The target is an acyl-CoA synthetase from Dyella.

Target sequence: MREPRVLGVQSDGSTCTLDLHLPRELAWFAGHFRDFPVLPGVVQLQWALAFGARHLGTPEACRQLEMLKFQRLLRPEDRVQLHLIWHVERRRLQFAYRQGELEFASGRFAWSQDHD

Starting binder sequence: MSEEEALLLFDLSFIPFEGDVRLSMELLEKLLKEVPKLFDKAFKILAKKHPDVYDKFFAMLEGYEELDEEDEEVLKVFKKLFVEAIKEAEKNQ

All complexes described here are computed models, and the effects on binding are predicted from them rather than measured.

The first variant carries the binder mutation D40E, which is predicted to be tolerated, leaving affinity about the same. In the binder's second helix, D40 only grazes target G31, as does its replacement. Glutamate keeps the charge and adds a methylene group that finds no new partner. The starting design remains the parent, the design on which each variant is built and against which it is judged.

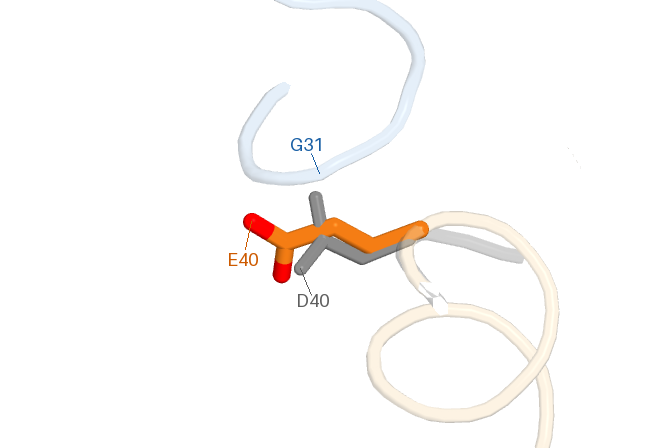
Binder mutation D40E beside target G31, with the old side chain in gray, the new one in orange and the target in blue. These views use one predicted model apiece and draw its polar contacts as dashes; some don't hold up in repeat predictions, and the text doesn't count them.

With G19D/L28V/F57H/Y64I, predicted affinity falls sharply. In the parent, binder G19 pairs its strand backbone with target L68, binder L28 rests against target C62, and binder Y64 lies across target Q71, R72 and L73; binder F57 has no consistent partner. The variant cannot be placed reliably on the target, so its contacts are unknown. Replacing glycine may disturb the strand pairing, and the smaller side chains at positions 28 and 64 may loosen packing, but these effects cannot be separated.

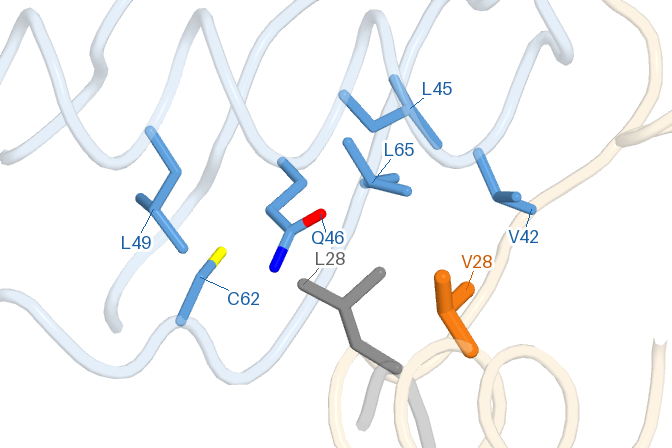
Binder mutation L28V among target V42, L45, Q46, L49, C62 and L65.

The mutation M25V is predicted to be damaging. From the second helix, binder M25 reaches target L49 and A61 and forms a backbone hydrogen bond with target C62. Valine retains only the contact with A61, and binder L28 also loses target C62, although binder V21 gains packing against target L65. A short, β-branched side chain seems a poor substitute for the reach of methionine.

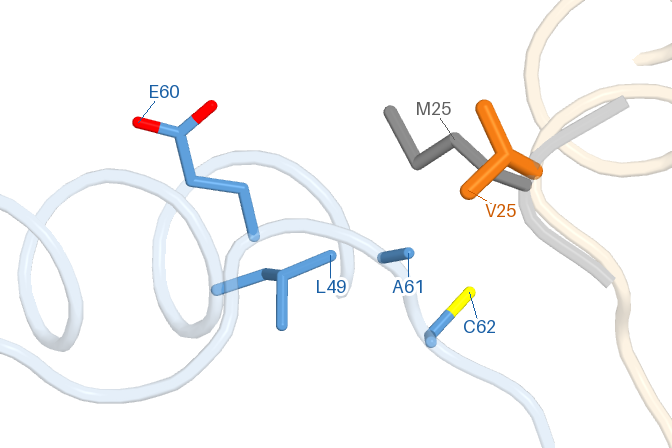
Binder mutation M25V with target L49, E60, A61 and C62.

For V21A, the predicted effect is negative. This binder loop residue keeps its backbone hydrogen bonds to target Q64 and L65, and alanine also packs against the latter. Elsewhere, binder L28 gains contact with target Q46, and binder Y54 a hydrogen bond to target R34. These contacts do not explain the decline, and valine is retained.

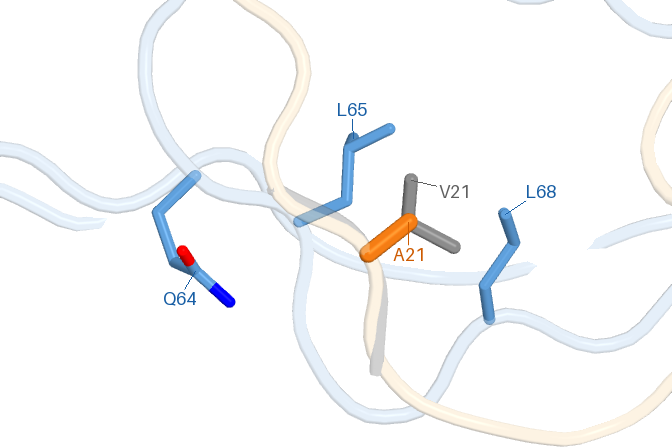
Binder mutation V21A next to target Q64, L65 and L68.

The combination L12V/F14I/L23Y/L32Y is predicted to be severely damaging. Each position makes hydrophobic contacts in the parent: binder L12 with target V42 and L45, binder F14 with target F33 and V38, binder L23 with target C62 and L65, and binder L32 with target W28, V42, V43 and Q46. No dependable complex emerges for the variant. Shrinking the first pair may leave gaps, while the tyrosines may crowd surfaces suited to leucine.

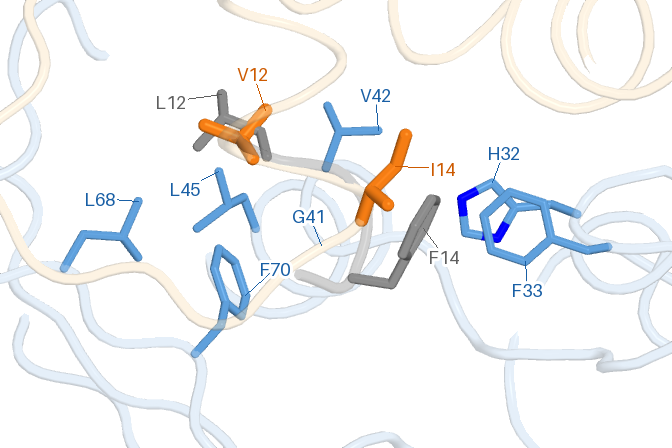
Binder mutations L12V/F14I near target F33, G41, V42, L45 and F70.

Predicted affinity falls steeply for V21S/P36K/Y54V/L61A. In the parent, the backbone of binder V21 bonds to target Q64 and L65, and binder L61, in the third helix, touches target F36. Binder P36 and Y54 make no lasting contact. The variant's binding mode is uncertain, so the cause is too; reduced hydrophobic bulk could weaken either the interface or the binder's own fold.

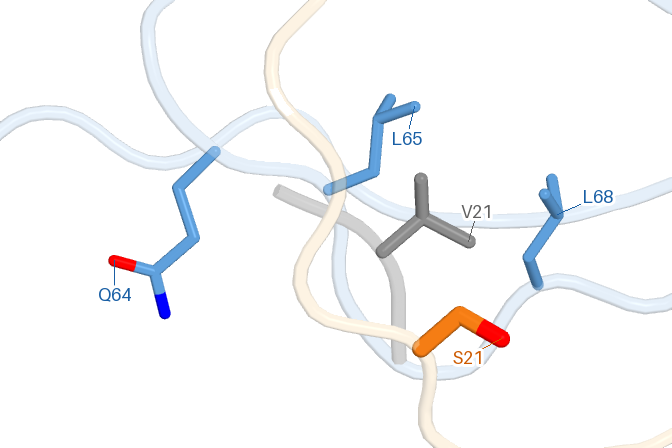
Binder mutation V21S alongside target Q64, L65 and L68.

The variant S13M/F17L/L32I/V35N has a strongly negative predicted effect. The parent's S13 bonds through its backbone to target G41, and its strand residue F17 covers target L68 and F70. In the second helix, binder L32 meets the patch around target V42, and binder V35 meets target H32 and P40. Modelling yields no trustworthy arrangement for the variant. Losing the aromatic ring at position 17 and introducing a polar amide at position 35 are plausible liabilities, though neither is tested alone.

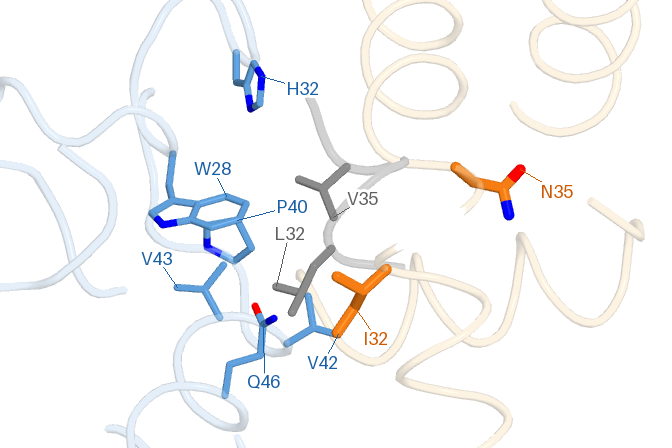
Binder mutations L32I/V35N facing target W28, H32, P40, V42, V43 and Q46.

When L12M/E18M/R22G/L31A is introduced, predicted affinity falls. In the first helix, binder M12 extends its packing to target L68 and F70 but lacks the backbone hydrogen bonds that leucine makes with target G41 and V42. Binder M18 loses target K69, and binder G22 gives up a glancing contact with target R63 and Q64, while binder A31 still touches target V42. Backbone bonds from binder L23 and M25 to target R63 and C62 also disappear. Broader side-chain packing apparently fails to compensate for the lost backbone pairing.

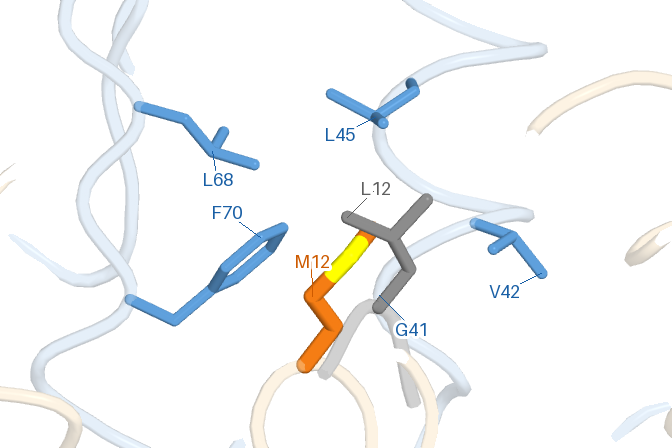
Binder mutation L12M with target G41, V42, L45, L68 and F70.

Together, the mutations E18Y/Y54E/F58A/Y64R are predicted to be damaging. Binder Y18 preserves contact with target K69, and binder E54 and D55 gain salt bridges to target R34. However, binder positions 58 and 61 both lose target F36, and binder R64 exchanges the tyrosine's packing over target Q71, R72 and L73 for a backbone hydrogen bond to target R75. Binder R22 also approaches the like-charged target R63. The new polar interactions may be worth less than the aromatic packing they replace.

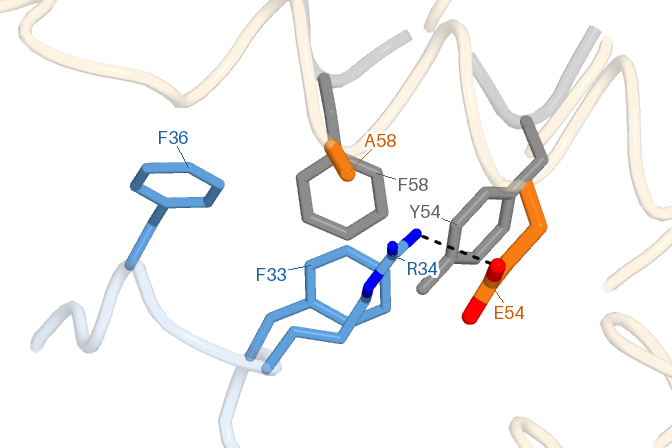
Binder mutations Y54E/F58A beside target F33, R34 and F36.

For L12N/R22K/L23I/V35I, the fall in predicted affinity is large. Binder N12 merely brushes target F70, having lost both the backbone bonds to target G41 and V42 and the packing against V42 and L45. Binder I23 keeps its bond to target R63 but loses target C62, as do binder M25 and L28. Binder K22 and I35 behave much like the residues they replace. A polar amide facing a hydrophobic surface makes L12N a likely contributor, although its effect is not isolated.

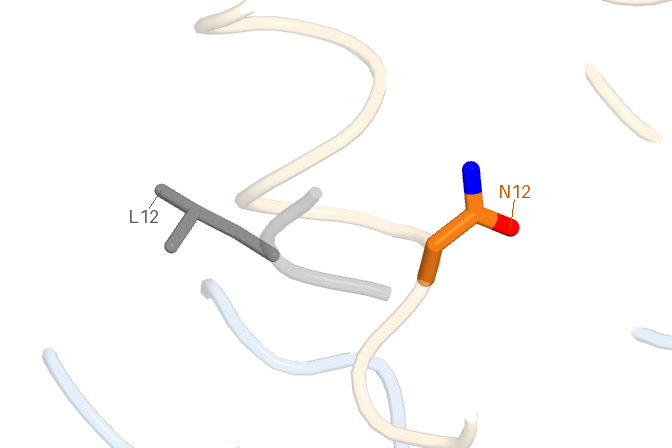
Binder mutation L12N, with the parent superimposed on the variant's pose.

The predicted effect of P16M/S24L/F43M/L61T is strongly negative. The parent's loop residues P16 and S24 only skim the target, near F70 and near C62 and R63, respectively. Its helical residues F43 and L61 lie against target F33 and F36. Without a credible model of the bound variant, one can only suggest that methionine and threonine cover these target rings less well, or that removing proline loosens the binder loop.

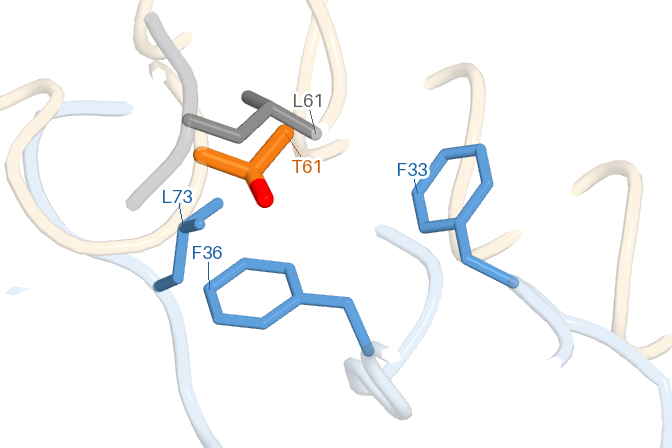
Binder mutation L61T near target F33, F36 and L73, with the variant superimposed on the parent's pose.

The set V21E/L28Y/V35A/D40E is predicted to be highly damaging. The binder shifts on the target, and its Y28 hydrogen-bonds to the backbone of target G41 and V42, while binder L12 loses its bonds to those same residues. Binder E21 no longer pairs with target Q64 and L65, binder A35 leaves target H32 and P40, and binder E40 stays peripheral. The tyrosine hydroxyl may compete with the binder's first helix, although the mutations at positions 21 and 35 could also drive the shift. The starting design is still the parent.

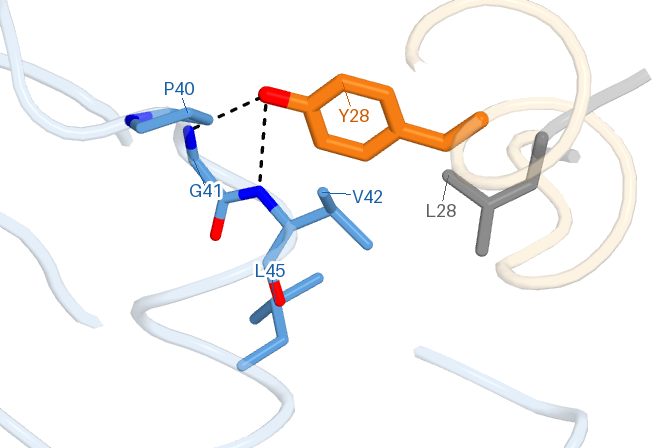
Binder mutation L28Y near target P40, G41, V42 and L45, with the parent superimposed on the variant's pose.

With I15P, predicted affinity rises. Binder I15, in the loop before the strand, scarcely reaches target F70, whereas proline settles against target F70, Q71, R72 and L73. Binder V35 loses its packing with target P40, but the balance is favorable. The proline ring restricts the backbone and may hold the loop in a shape that fits this surface. This variant becomes the parent.

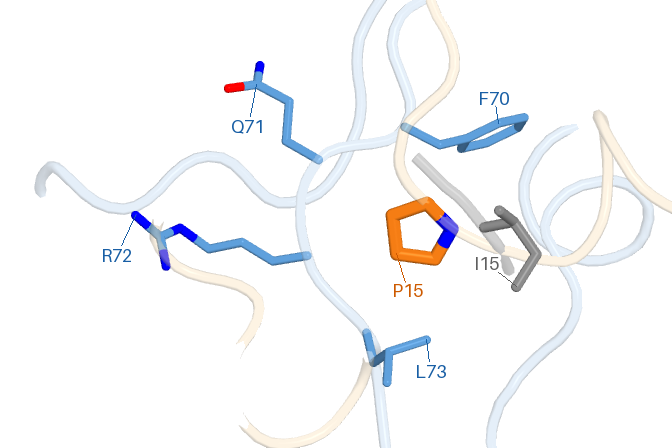
Binder mutation I15P with target F70, Q71, R72 and L73.

On this parent, M25Q/L28F/V35L/P36N is predicted to be advantageous. All of these mutations lie in the binder's second helix. Where binder L28 touches target C62, phenylalanine also spans target V42, L45, Q46 and L49. Binder Q25 gives up target L49 but keeps target A61 and the backbone bond to C62, adding a side-chain hydrogen bond to the C62 backbone. Binder L35 turns marginal contacts with target W28, H32, P40 and V42 into close packing, and its backbone bonds to H32. Binder N36 remains at the rim, and binder L32 loses target W28. Fuller hydrophobic packing probably helps, but the gain belongs to the set, which is carried forward whole.

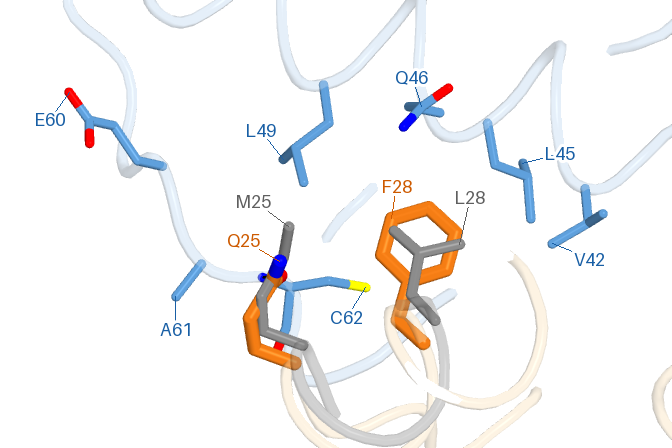
Binder mutations M25Q/L28F among target V42, L45, Q46, L49, A61 and C62.

The mutation D55N leaves predicted affinity essentially unchanged. Binder D55, in the third helix, lies just within reach of target F36, and asparagine makes no persistent contact. The charge appears to matter little in this setting, and the parent is kept.

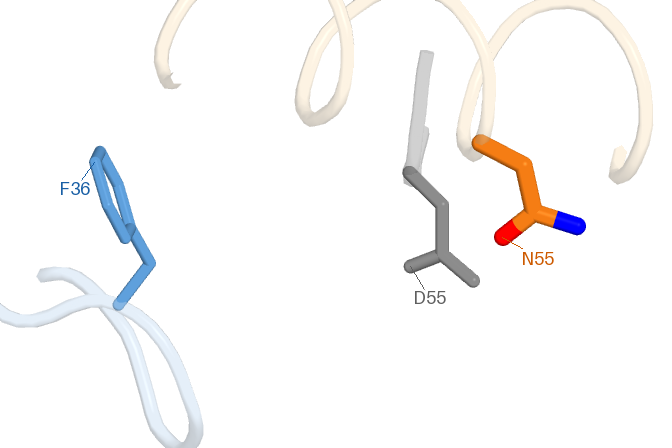
Binder mutation D55N near target F36.

The mutation P16Y is predicted to be severely damaging. Binder P16 makes only light contact with target F70, whereas tyrosine forms a backbone hydrogen bond with it. Binder L12 and L32 gain some packing, but the hydrogen bonds from binder S13 to target G41 and from binder L35 to target H32 are lost. These exchanges hardly explain so large a decline; proline may instead be important for shaping the loop.

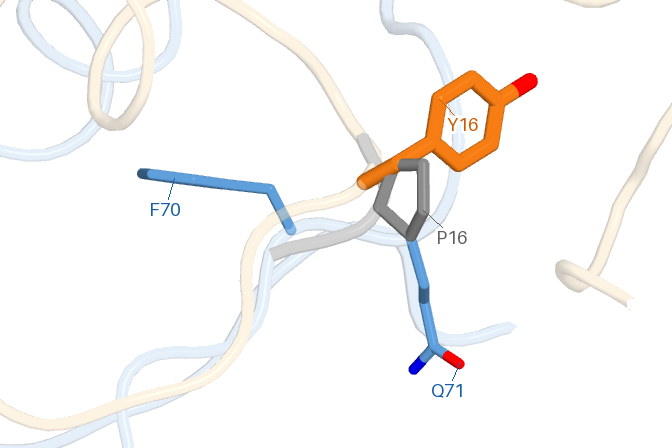
Binder mutation P16Y beside target F70 and Q71.

The best design overall thus carries I15P/M25Q/L28F/V35L/P36N. Its predicted affinity is far above that of the starting design, and its interface is modelled with confidence.

Final binder sequence: MSEEEALLLFDLSFPPFEGDVRLSQELFEKLLKELNKLFDKAFKILAKKHPDVYDKFFAMLEGYEELDEEDEEVLKVFKKLFVEAIKEAEKNQ

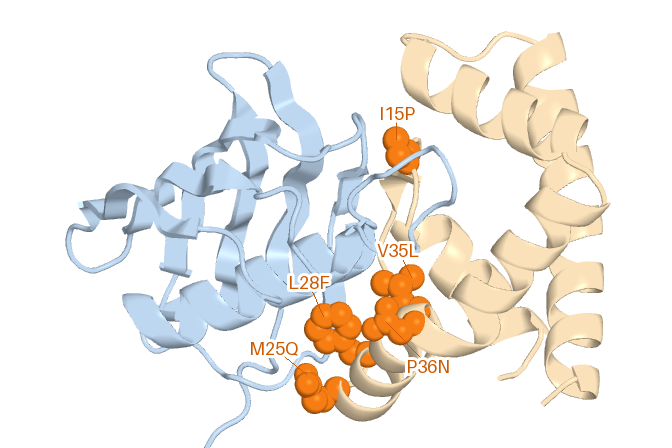
The final complex, with the target in pale blue, the binder in pale orange and the side chains that differ from the start as orange spheres.

Against this target, the predictions favor extended backbone pairing flanked by hydrophobic packing. Binder F17, G19, V21, L23 and Q25 pair with the target between F70 and C62, while binder L12 and S13 bond to target G41 and V42. Leucine is preferred at binder position 12, valine at 21, and proline at both 15 and 16. Along the second helix, the favored combination is a long hydrogen-bonding side chain at 25, phenylalanine at 28 and leucines at 32 and 35, covering the surface from target C62 through V42 to H32. Binder F14, F39, F43 and F58 provide aromatic partners for target F33, with F58 also meeting target F36, while peripheral binder positions 40 and 55 accept conservative mutations.

The predictions disfavor alanine at binder position 21, valine at 25 and tyrosine at 16. Less certainly, because the mutations occur in combination, they also disfavor asparagine at 12 or 35, tyrosine at 28, and trading aromatic packing for salt bridges. Added contacts are not expected to help when they come at the cost of the backbone pairing.